Researcher: This site on a BrnT family toxin sets positively charged side chains beside nonpolar strand surfaces, so an antibody has to accommodate both charge and grease at close quarters.

The target is: MKIIWDEPKRLANLHKHGFDFANVVDFRWETAIIDASHSRRMKAIGYYADGTAVVIFATLGTEAMSIISFRPASSKERKALHGH

The starting antibody Fv is: VH: QVQLVESGGGVVRPGRSLRLSCAASGFTVGDYSMNWVRQAPGKGLEWVAYIARSETVRYYRDSVKGRFTISRDDSKNTLYLQMNSLRTEDTAVYYCAREQPVLLPGGNVYYYFDVWGLGTTVTVSS VL: DIVMTQSPLSLSVTPGEPASISCRSSQSLVDDDGDTVLDWYLQKPGHSPQLLIYLGSERASGVPDRFSGSGSGTEYTLKISRVEAEDVGVYYCMQVVDLSLTFGQGTKLEIK

Predicted complex (target, then binder):
């Protein structure tokens, strides 16, 4: 599955959150909690670097995943992951 | 020759169960998010349930939550709706619908219902 | 749930004349990225629904250019520039902003 994104959106996300979409390959997808989000997006809560993060994404069938947001997890989101 | 065909509708009394099937041909059902949409006699369309490509992500309208379960069997290329504790207000034609993704400028992905089945009728009456 | 209100609920049109259908939402249908997440579907008599317009204004494949969608915020319009006999049926708007999708009540279009 390819990982794609909008380059202006990558730069805005990096400025706002300090997380680069290019590093989403280092997000721990196998242990992430995945749930639906608004506008038919998906939300993955998982481990990244020495902490926890959230990836907002949408799928293009089996071929691609478009990254929309990459940010630190909230306290509620960390609690959901640790209690998983 | 992409096609969806529903079956399993019928007449049942309140409190009973039915299982609807939606057989897909011309595509692999596990490659798409899928939905159930219903239409009561003489009424408009009402969304019922959603299943993502990842089977673990499912979502339901509030009035059916806890009673209905959407599922799929990839070996049979078939979508299901298990309907328990049926009520008279569940009387409707039930359609399955495929979500088609579209990549937008700016990297967003939009989804719409591009393929619909022919519908199967569920009647819940005393 | 986001309430979708269509008007008129029924209209009768002479072939070749224009038609206009409005859809109002209880909340903005513009998502966080500025995209309008509203679709229009047509259900012809005896048939399942078919997509006409997505994202408020984009025509689906095979839809004639006499169909157009417009609007913003909470108010949206579907226009048919010249109604043909094949256009009869019930038109629905649908919002895709919320996890719980909702349709308008439908607008029945008939030929005079």

Modeller: The structures and binding outcomes here all come from computation rather than measurement. H: and L: mark the heavy and light chains, numbered sequentially along each, and target residues have no prefix. Each mutant is compared with the parent sequence, the best design so far.

Researcher: What does H:P101L do in CDR-H3?

Modeller: It is predicted to impair binding. The proline rests against L60, but the mutant cannot be placed reliably, so its contacts offer no explanation. The ring may help shape the loop, and the parent sequence keeps it.

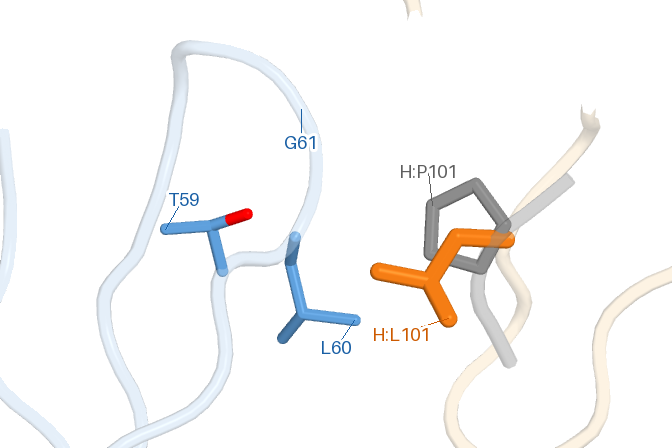
H:P101L overlaid on the parent's pose near T59, L60 and G61, with the old side chain gray, the new one orange and target residues blue. Dashes in these pictures mark polar contacts in a single prediction; the text counts only contacts that most of the models share.

Researcher: And L:L99I in CDR-L3?

Modeller: Little change is expected. Both isomers touch A36 and S37 and hydrogen-bond to R40 through the backbone. H:Y59 gains contacts with D35 and A36 while H:Y50 loses M42. Leucine stays.

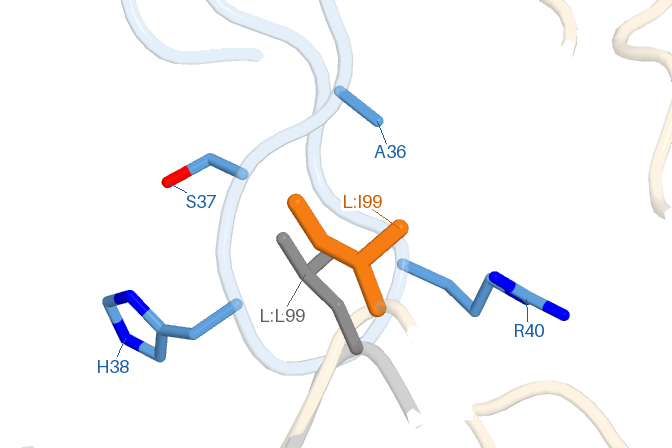
L:L99I beside A36, S37, H38 and R40.

Researcher: What about L:D33I in CDR-L1?

Modeller: Predicted binding is about the same. Salt bridges to K9 and R41 give way to packing against R41, and H:N108 loses its hydrogen bond to K9. Those charge pairs may barely repay the cost of shedding water. The aspartate remains.

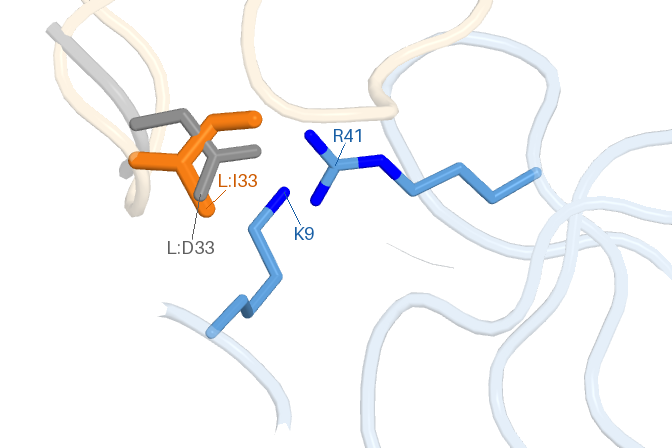
L:D33I with K9 and R41.

Researcher: How does H:R53V fare in CDR-H2?

Modeller: It is expected to help greatly. Arginine lies against G61 and T62 and hydrogen-bonds to the G61 backbone, whereas valine simply touches G61. H:D31 gains a hydrogen bond to T62, though L:D31 loses its salt bridge to R41. A compact, neutral side chain may fit this target loop better than a long, charged one. This mutant becomes the parent sequence.

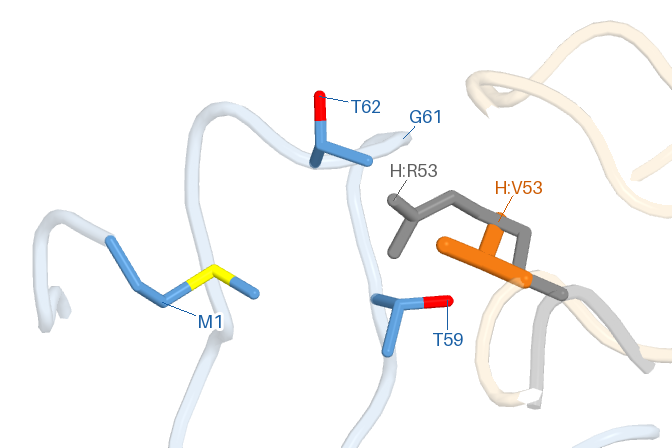
H:R53V near M1, T59, G61 and T62.

Researcher: What follows from L:V97L in CDR-L3?

Modeller: Binding is predicted to improve, and the substitution is carried forward. Either residue makes the same backbone-to-backbone hydrogen bond with S39, so the contacts leave the gain unexplained.

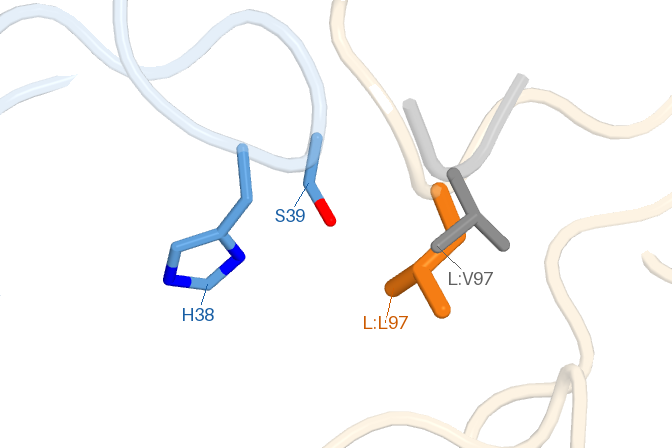
L:V97L beside H38 and S39.

Researcher: And H:Y111S in CDR-H3?

Modeller: That is expected to hurt, so tyrosine stays. It leans on R40 and hydrogen-bonds to the T59 backbone, while serine makes no lasting contact. Those losses could matter in this parent sequence, or serine itself may suit the loop poorly.

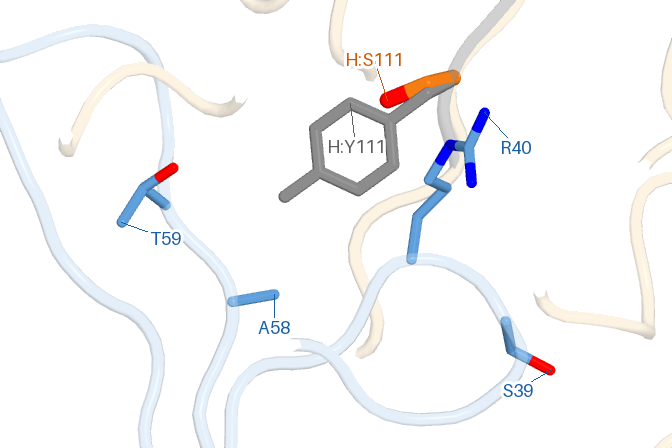
H:Y111S among S39, R40, A58 and T59.

Researcher: What does H:L103R do in the same loop?

Modeller: It is predicted to impair binding and is set aside. Arginine still reaches I4 and L60, as leucine does, but placing a charge against two hydrocarbon side chains is probably costly.

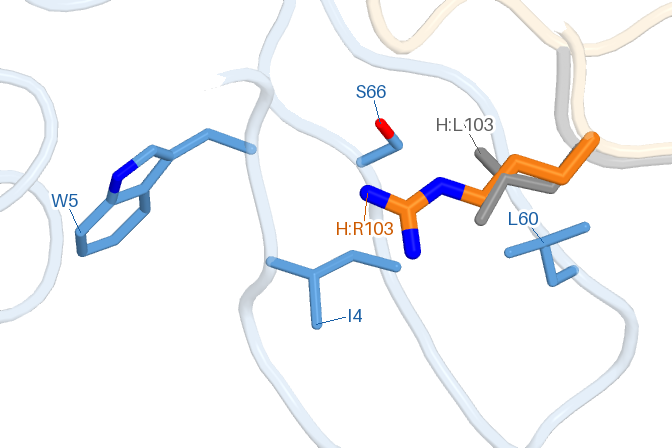
H:L103R with I4, W5, L60 and S66.

Researcher: What about H:S54I in CDR-H2 together with H:G106N in CDR-H3?

Modeller: The pair is expected to help, and both enter the parent sequence. Where serine has no stable contact, isoleucine meets the hydrophobic patch of I34, M42 and F57. H:N106 keeps glycine's backbone hydrogen bond to K9. Meanwhile R41 regains its salt bridge with L:D31 and loses a hydrogen bond with H:N108. The added packing is a plausible contributor, but neither substitution is assessed alone.

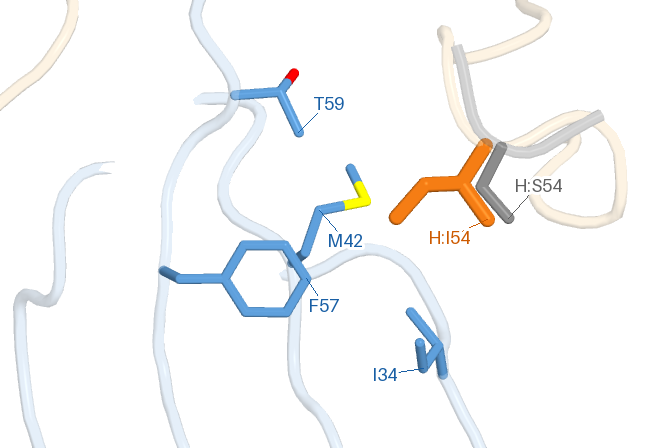
H:S54I near I34, M42, F57 and T59.

Researcher: How does H:Y111A compare?

Modeller: It leaves predicted binding essentially unchanged and is not adopted. Alanine gives up the R40 and T59 contacts just as serine does, so losing the ring is not always costly. New contacts from H:Y50 and H:Y59 to A36 may compensate, and the parent sequence also differs between the two comparisons.

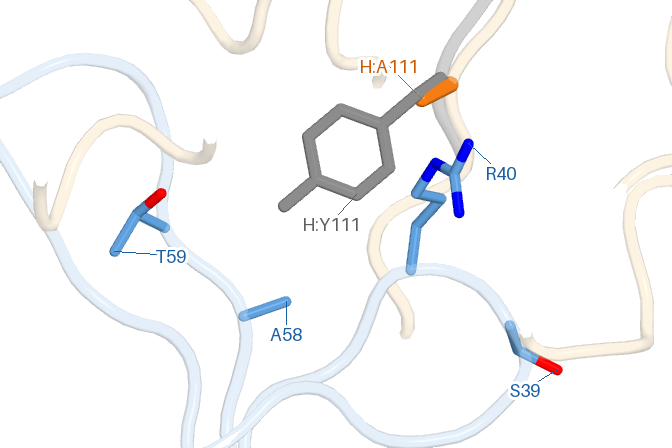
H:Y111A among S39, R40, A58 and T59.

Researcher: And H:N108V in CDR-H3 with L:L101D in CDR-L3?

Modeller: Together they are predicted to impair binding, so neither is kept. Valine forfeits asparagine's hydrogen bond to K9 and only grazes K9 and R41. Aspartate replaces leucine's packing against R40 with a salt bridge. H:Y111 shifts its hydrogen bond from T59 to R40, and L:D31 loses its bridge to R41. The new charge pair apparently cannot offset the losses, though either substitution could be responsible.

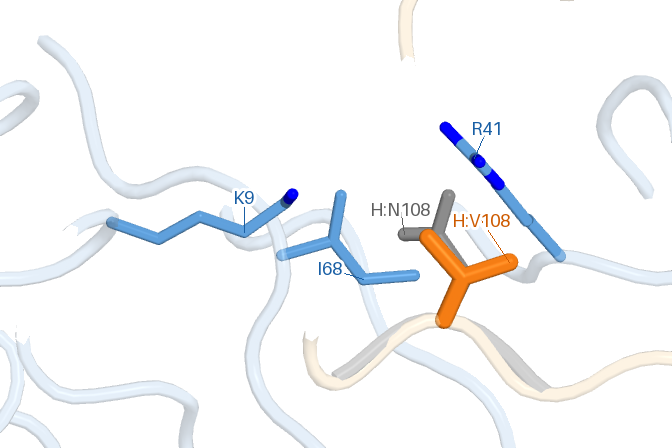
H:N108V with K9, R41 and I68.

Researcher: What does H:V57I do in CDR-H2?

Modeller: No appreciable effect is expected, and valine stays. Isoleucine retains I34, D35 and A36 but loses M42. Among its neighbours, H:A52 loses M42 and H:I54 loses I34, perhaps balanced by H:Y59 engaging D35 and A36.

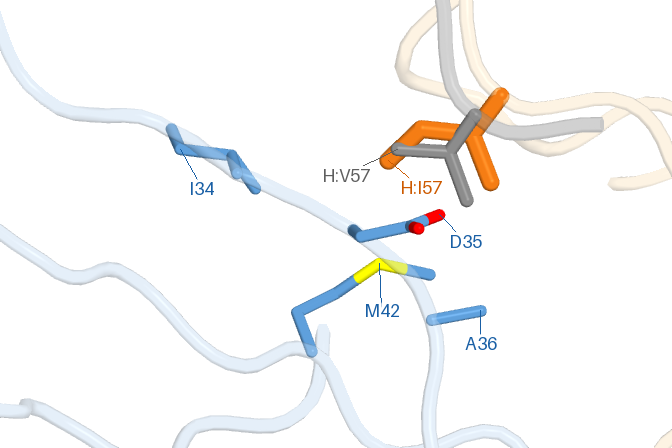
H:V57I beside I34, D35, A36 and M42.

Researcher: And H:D31S in CDR-H1?

Modeller: The prediction is much the same as for the parent sequence, which stands. Aspartate hydrogen-bonds to T62, while serine merely brushes G61 and T62, suggesting that this bond adds little.

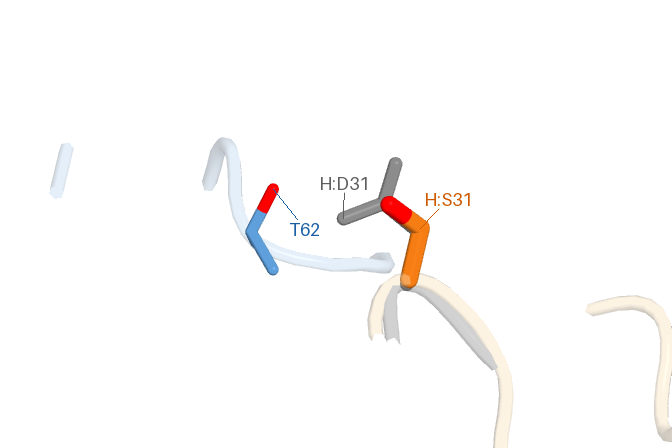
H:D31S next to T62.

Researcher: How does H:V57Y fare?

Modeller: It is expected to hurt and is dropped. Tyrosine holds A36 and M42 but loses I34 and D35, and H:A52, H:I54 and L:L99 each lose a contact. Since isoleucine is tolerated, the ring is probably too bulky for this stretch of strand.

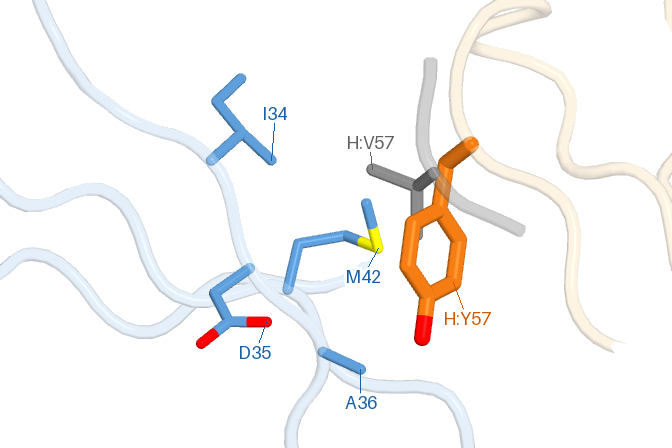
H:V57Y beside I34, D35, A36 and M42.

Researcher: What about L:D32P in CDR-L1?

Modeller: It is predicted to be neutral. Neither residue holds a steady contact with the target in this background, which may explain the tolerance, although H:I54 loses M42. The aspartate is retained.

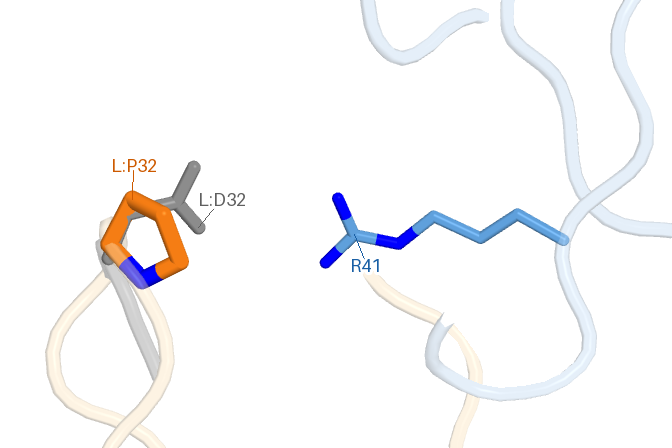
L:D32P near R41.

Researcher: What happens when H:D31S is combined with H:S33N, also in CDR-H1?

Modeller: Expected binding holds level, and neither is taken up. The hydrogen bond to T62 disappears again. H:S33 has no persistent contact, and asparagine only skims R40 and T59, seemingly too lightly to matter.

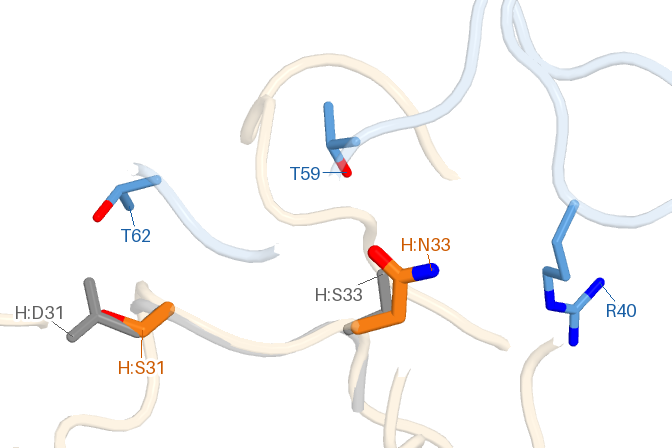
H:D31S and H:S33N with R40, T59 and T62.

Researcher: And H:S33N with L:D98E in CDR-L3?

Modeller: The pair is expected neither to help nor to hurt, so the parent sequence stands. Both positions go from no stable contact to a glancing one with R40, and H:N33 also brushes T59. L:D31 and L:D33 lose their salt bridges to R41, again suggesting that those contribute little.

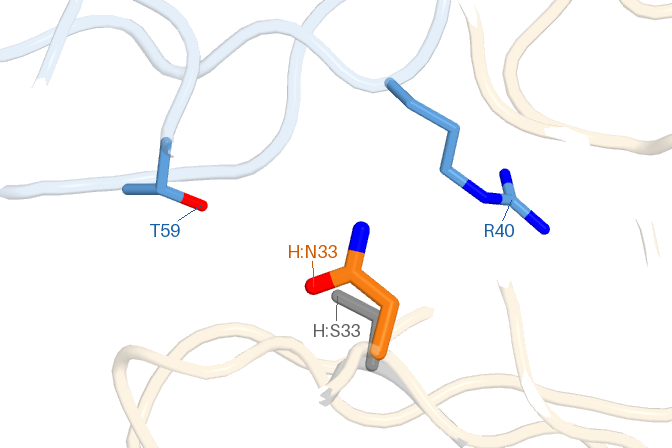
H:S33N near R40 and T59.

Researcher: Which design ranks best overall?

Modeller: The one carrying H:R53V, H:S54I, H:G106N and L:V97L. It is predicted to bind far better than the start, with a confidently modelled interface.

Its sequence is: VH: QVQLVESGGGVVRPGRSLRLSCAASGFTVGDYSMNWVRQAPGKGLEWVAYIAVIETVRYYRDSVKGRFTISRDDSKNTLYLQMNSLRTEDTAVYYCAREQPVLLPNGNVYYYFDVWGLGTTVTVSS VL: DIVMTQSPLSLSVTPGEPASISCRSSQSLVDDDGDTVLDWYLQKPGHSPQLLIYLGSERASGVPDRFSGSGSGTEYTLKISRVEAEDVGVYYCMQVLDLSLTFGQGTKLEIK

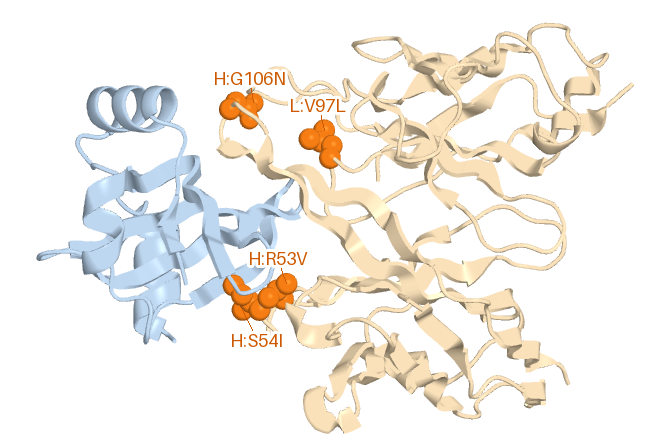
The whole final complex, with the target pale blue, the binder pale orange and side chains that differ from the start as orange spheres.

Researcher: What does this target want from a binder?

Modeller: The predictions favor aliphatic side chains in CDR-H2: valine at H:53 against G61 and T62, and valine or isoleucine at H:57 along I34 to A36. They also favor H:I54 over I34, M42 and F57, at least when paired with H:N106. In CDR-H3, H:P101, H:L103 and H:V109 cover the nonpolar surface around L60.

R40 sits among polar partners, H:E99 and H:N35, and packing partners, H:Y50, H:Y111 and L:L101. Backbone hydrogen bonds reach K9, S39, R40 and S66, and leucine is preferred to valine at L:97.

The predictions argue against arginine at H:53 or H:103, tyrosine at H:57, leucine at H:101, serine at H:111, and H:N108V combined with L:L101D. On the whole, they favor well-fitted nonpolar packing over extra salt bridges.